Engineer: How does an antibody grip a site made largely of loops, where nonpolar side chains lie among charges and exposed backbone groups that water already satisfies? The target is a CoA binding domain protein from Bacillota.

Its sequence is: MTIQQALDQKVWAVIGATDKTEKFGYKIYKCLKDHGYEVYPVNPNVAEVDGDKCYSSLSALPVVPAVVDFVVPESAGLAALDECKELGISTVWLQPGADKPSVVEKAHALNLHVIQDCVLVQLP

The starting antibody Fv is: VH: QVQLVQSGAEVKKPGASVKVSCKAFGYTFERYIFHWVRQAPGQGLEWVGWIAPNPSNTKYAQKFQGRVTMTRDTSISTAYMELSRLRSDDTAVYYCARKDAPKPGGLTIVWGQGTMVTVSS VL: DIQMTQSPSSVSASVGDRVTIACRASQDIANELNWYQQRPGKAPQLLIYAASKLASGVPSRFSGSGSGTDFTLTINSLQPEDFATYYCQQGYSSSWTFGGGTKLEIK

Analyst: It has to cover nonpolar surface while giving buried polar groups new partners. All structures and binding effects here are computed predictions, not laboratory measurements. HC and LC denote the antibody's heavy and light chains, each numbered sequentially.

Engineer: Is binding preserved with LC Gly91 to Val?

Analyst: No, predicted binding is reduced. This CDR-L3 glycine only grazes target Ser59 and Ala60, and with valine the antibody cannot be placed reliably. A branched side chain may be hard to accommodate here. The starting design remains the reference, our best so far.

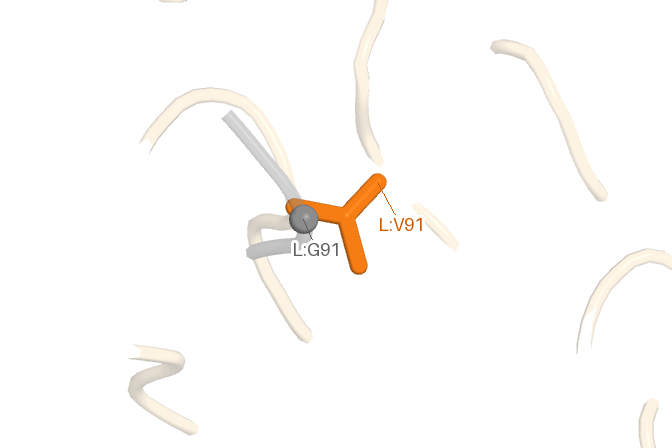
LC Gly91 to Val has no target residue near enough to draw; close-ups show old side chains in gray, new ones in orange and target residues in blue. Here and below, any dashes link polar atoms that lie close in one sampled model; the description keeps to bonds found in a majority of the models.

Engineer: Should LC Tyr92 to Val go into affinity maturation?

Analyst: No, it seems to undermine modelled binding. In CDR-L3, the tyrosine rests against target Ser56 while its backbone hydrogen-bonds to target Ser57. Valine probably covers that surface less well, though the variant's binding geometry is too uncertain to tell.

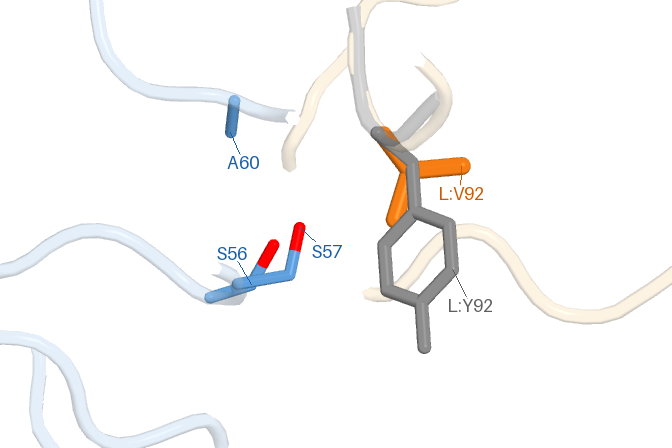
LC Tyr92 to Val is shown with target Ser56, Ser57 and Ala60.

Engineer: Is HC Asp100 to Glu worth pursuing?

Analyst: No, it is predicted to bind worse. This CDR-H3 aspartate just brushes target Pro62. Glutamate keeps the charge and adds a methylene, yet gives no dependable complex. The contacts don't explain the loss.

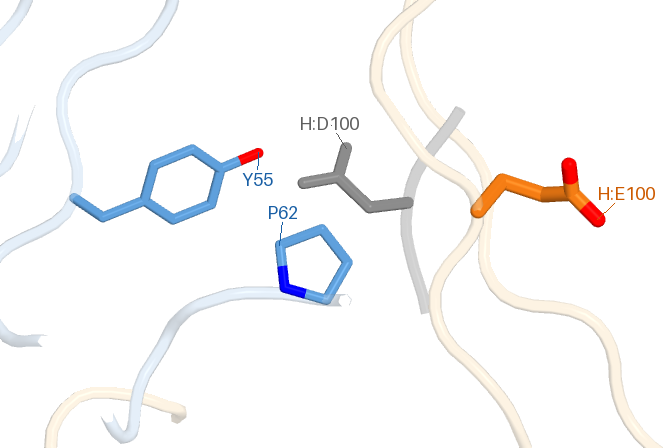
HC Asp100 to Glu appears beside target Tyr55 and Pro62.

Engineer: Does binding survive HC Asn57 to Val?

Analyst: It is preserved and improved in the prediction, so this becomes the reference. The CDR-H2 asparagine hydrogen-bonds to the backbone of target Leu87, whereas valine lies against target Leu87 and Gly88. Nonpolar cover seems more useful there than a bond that water can replace. Elsewhere, LC Tyr49 gains packing with target Lys53, while HC Arg31 loses its packing with target Glu38, and HC Ile33 with target Val63.

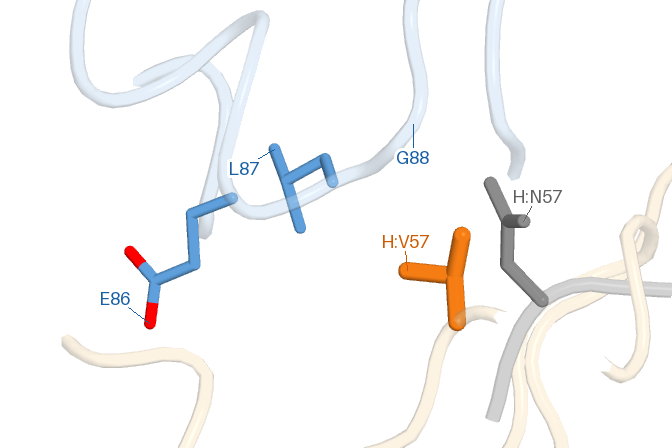
HC Asn57 to Val is shown with target Glu86, Leu87 and Gly88.

Engineer: Should LC Asn31 to Phe be carried into maturation?

Analyst: Yes, it seems to boost predicted binding, and it joins the reference. Contact at this CDR-L1 position stays faint, shifting from target Ala47 and Lys53 to target Pro44 and Ser56. The benefit may be indirect, since LC Tyr92 now leans on target Ser57 and LC Ser94 gains a hydrogen bond to target Glu86.

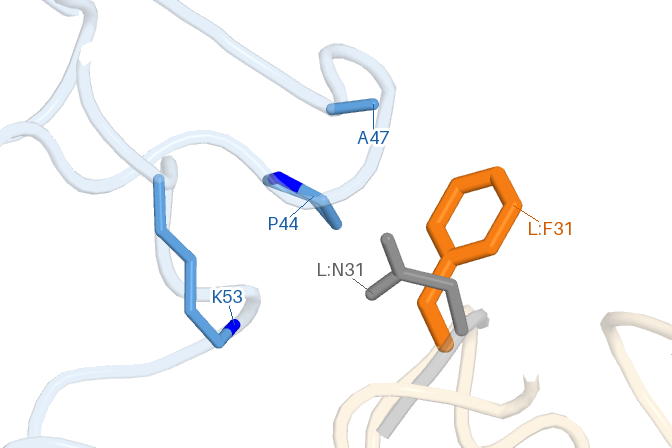
LC Asn31 to Phe appears with target Pro44, Ala47 and Lys53.

Engineer: Is the HC Lys99 to Thr variant worth following up?

Analyst: No, it is expected to bind far worse. The CDR-H3 lysine lies along target Pro62 and hydrogen-bonds to the backbone of target Ala60. No trustworthy arrangement emerges with threonine, which is presumably too short to do both jobs.

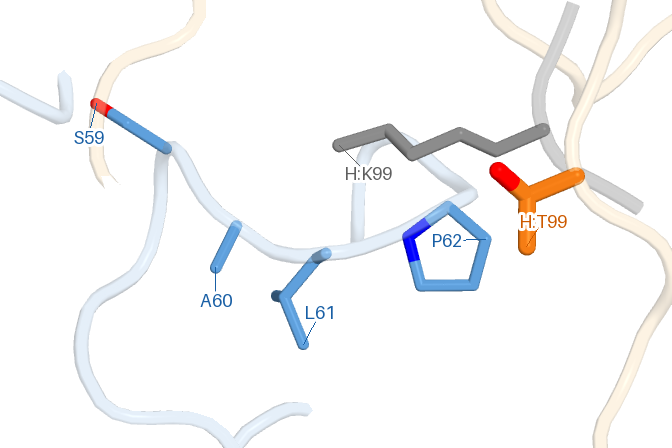
HC Lys99 to Thr is shown with target Ser59, Ala60, Leu61 and Pro62.

Engineer: Is binding retained with LC Gly91 to Ser?

Analyst: No, computed binding drops. Serine skims target Ser59 and Ala60 just as glycine does, so the contacts offer no reason. Together with the valine round, this suggests that CDR-L3 benefits from glycine's small size or backbone freedom.

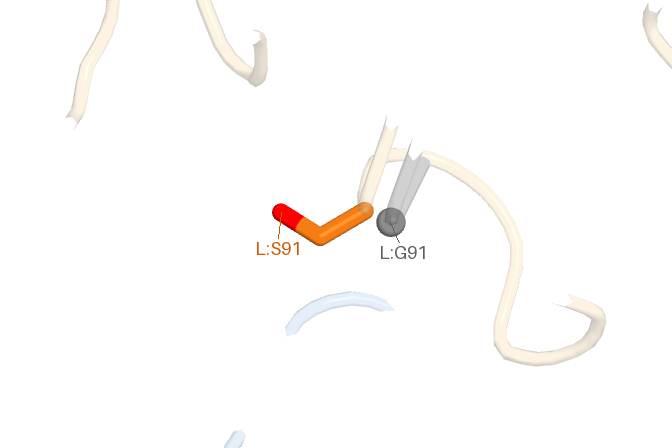
LC Gly91 to Ser is shown with no target residue close enough to draw.

Engineer: Does HC Gly106 to Glu belong in affinity maturation?

Analyst: Yes, it appears to strengthen modelled binding and enters the reference. The CDR-H3 glycine has no consistent target contact, and glutamate only brushes target Tyr55. No salt bridge appears for it, so the gain is largely unexplained.

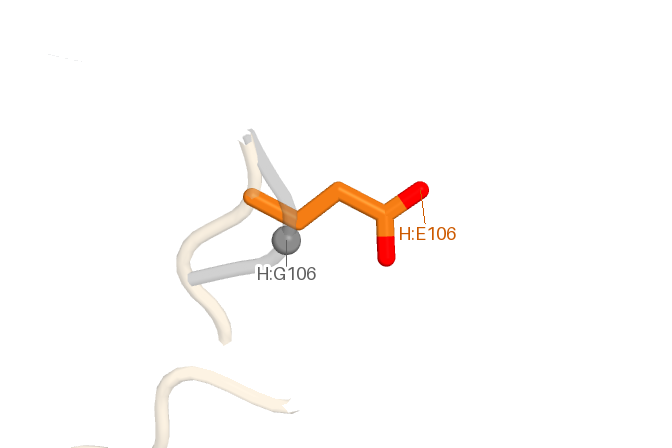
HC Gly106 to Glu is shown with no target residue in drawing range.

Engineer: Is a variant combining HC Thr28 to Gly, HC Arg31 to Phe and HC Tyr32 to Gln worth pursuing?

Analyst: Yes, it is predicted to bind better, and the reference takes all three CDR-H1 substitutions. HC Phe31 gives up arginine's salt bridge to target Glu38 and adds packing against target Val11, keeping the contact with target Val63 and the backbone hydrogen bond to target Val64. An aromatic ring plausibly suits this cluster of valines.

HC Gln32 only grazes target Pro62 and Val63, where tyrosine sits snugly, and HC position 28 has no steady contact either way. HC Lys59 also loses packing against target Glu86. This round alone cannot apportion the credit.

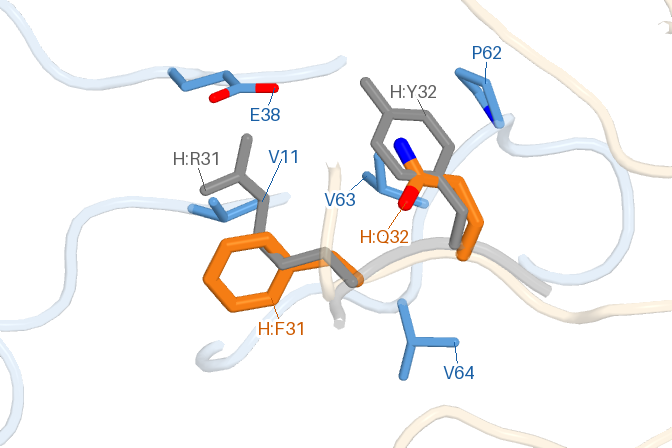
HC Arg31 to Phe and HC Tyr32 to Gln appear with target Val11, Glu38, Pro62, Val63 and Val64.

Engineer: Is binding preserved with LC Tyr92 to Thr?

Analyst: No, the prediction is weaker binding. Threonine keeps the backbone hydrogen bond to target Ser57 and adds a hydrogen bond to target Ser56, but the ring's packing against those serines is gone. With valine also unfavorable, tyrosine's broad surface seems to be what matters.

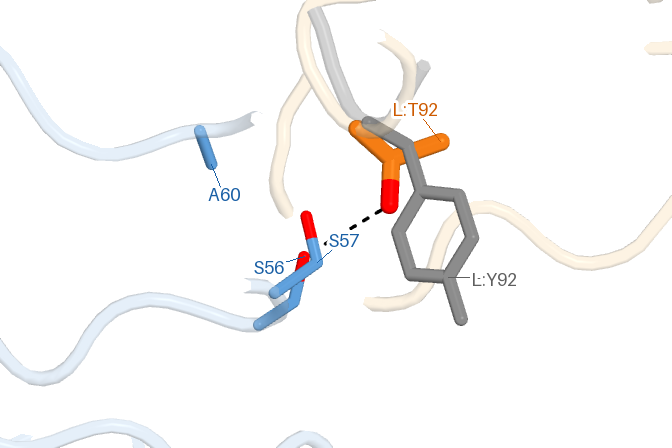
LC Tyr92 to Thr is shown with target Ser56, Ser57 and Ala60.

Engineer: Should HC Phe31 to Asn go into maturation?

Analyst: No, it seems to weaken predicted binding. The backbone bond to target Val64 persists, but the small polar side chain no longer covers target Val11 and Val63. HC Val57 also loses its hold on target Leu87 and Gly88. This single substitution supports a contribution from the phenyl ring itself.

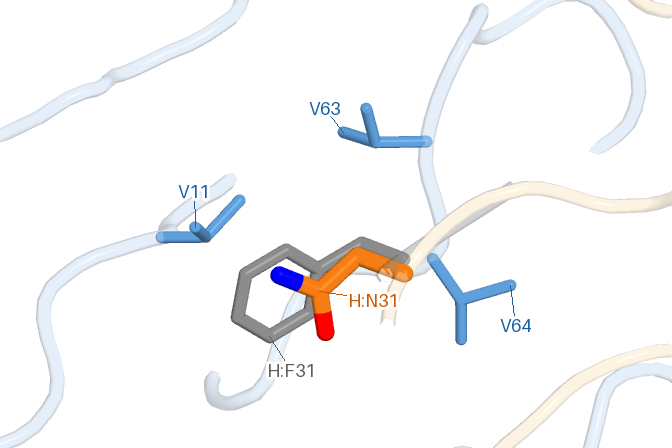
HC Phe31 to Asn appears with target Val11, Val63 and Val64.

Engineer: Is LC Glu32 to Ile worth taking further?

Analyst: No, it is computed to bind far worse. This CDR-L1 glutamate forms a salt bridge with target Lys53, hydrogen-bonds to the side chain and backbone of target Ser56, and nestles against that serine and target Ala60. Isoleucine can supply none of the polar bonds, which may be why the variant has no credible placement.

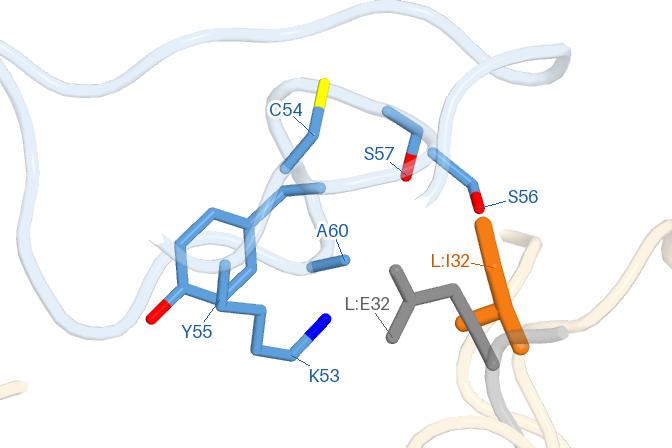
LC Glu32 to Ile is laid onto the earlier design's pose, with target Lys53, Cys54, Tyr55, Ser56, Ser57 and Ala60.

Engineer: Does binding hold with HC Phe31 to Arg, LC Ala30 to Ser and LC Phe31 to Tyr together?

Analyst: No, predicted binding falls steeply. HC Arg31 regains the salt bridge to target Glu38 and still meets target Val11 and Val64, but leaves target Val63. LC Ser30 trades packing against target Pro44 for hydrogen bonds to its backbone and to target Ser56. LC Phe31 covers target Val46 and Ala47 in the current reference, while tyrosine keeps only the latter.

HC Val57 also parts from target Leu87 and Gly88, and HC Leu107 from target Pro62. The new polar bonds apparently cannot repay the lost packing, though no single substitution can be blamed.

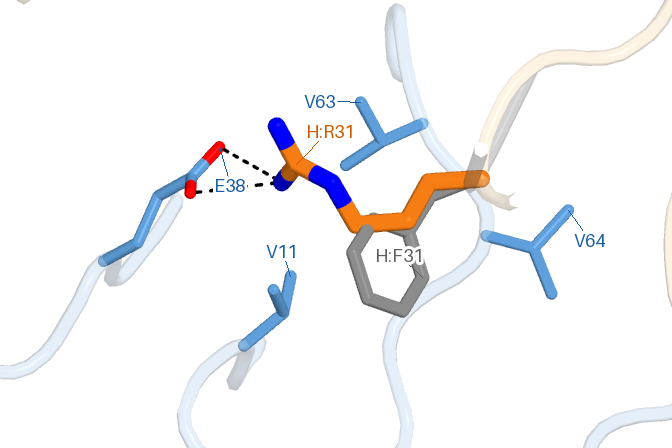
HC Phe31 to Arg is shown with target Val11, Glu38, Val63 and Val64.

Engineer: Should maturation include LC Gly91 to Arg?

Analyst: No, it seems to undermine modelled binding severely. Arginine presses against target Ala60 and hydrogen-bonds to its backbone, and HC Gln32 gains a bond to the backbone of target Pro62. But HC Lys99 loses its own bond to target Ala60, and packing disappears between HC Val57 and target Leu87, and between LC Tyr92 and target Ser57. Like valine and serine, arginine may disturb an arrangement that glycine permits.

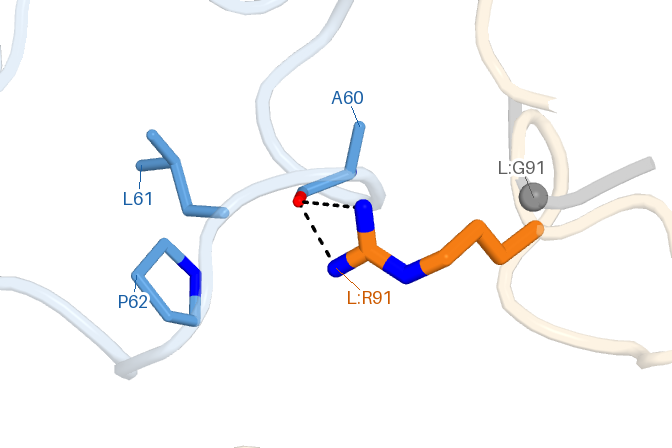
LC Gly91 to Arg appears with target Ala60, Leu61 and Pro62.

Engineer: Is the combination of HC Phe31 to Arg, HC Gln32 to Arg and LC Phe31 to Tyr worth pursuing?

Analyst: No, it is expected to bind worse. HC Arg31 keeps target Val11, reaches target Ala66 and adds hydrogen bonding to the backbone of target Val64, while HC Arg32 takes over packing against target Val63. LC Tyr31 leaves target Val46 and Ala47, merely skimming target Pro44 and Ser56. HC Pro55 gains contact with target Gly88, but HC Val57 loses both that residue and target Leu87. Lost nonpolar cover is again plausible, but the substitutions' effects cannot be separated.

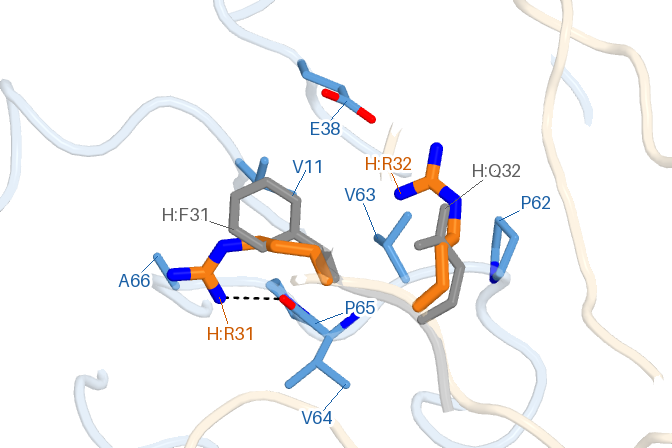
HC Phe31 to Arg and HC Gln32 to Arg are shown with target Val11, Glu38 and Pro62 through Ala66.

Engineer: Which design ranks highest overall?

Analyst: The reference from round nine, predicted to bind far better than the start, with a confidently modelled interface. It carries HC Thr28 to Gly, Arg31 to Phe, Tyr32 to Gln, Asn57 to Val and Gly106 to Glu, plus LC Asn31 to Phe.

Its sequence is: VH: QVQLVQSGAEVKKPGASVKVSCKAFGYGFEFQIFHWVRQAPGQGLEWVGWIAPNPSVTKYAQKFQGRVTMTRDTSISTAYMELSRLRSDDTAVYYCARKDAPKPGELTIVWGQGTMVTVSS VL: DIQMTQSPSSVSASVGDRVTIACRASQDIAFELNWYQQRPGKAPQLLIYAASKLASGVPSRFSGSGSGTDFTLTINSLQPEDFATYYCQQGYSSSWTFGGGTKLEIK

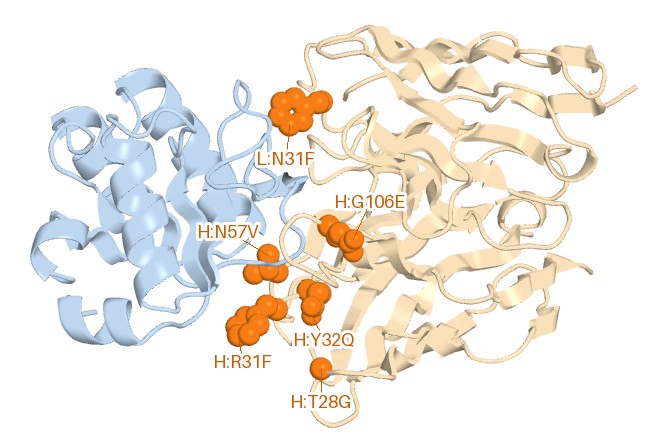
The whole final complex shows the target in pale blue, the binder in pale orange and side chains that differ from the start as orange spheres.

Engineer: What does this target want from a binder?

Analyst: The predictions favor nonpolar cover around well-placed polar anchors. That means a phenyl ring at HC position 31 over target Val11 and Val63, a compact hydrophobe at HC position 57 against target Leu87 and Gly88, LC Phe31 over target Val46 and Ala47, and LC Tyr92 across target Ser56 and Ser57.

The anchors are the long HC Lys99, reaching the target backbone from Ser59 to Leu61, and the acidic LC Glu32, engaging target Lys53 and Ser56. Salt bridges from HC Lys59 to target Glu86 and LC Lys53 to target Glu48 accompany them, though no round tests these. HC Glu106 is favored for unclear reasons.

The predictions argue against shortening HC Lys99, making LC Glu32 nonpolar, lengthening HC Asp100, adding a side chain at LC Gly91, or trading aromatic packing for extra polar bonds.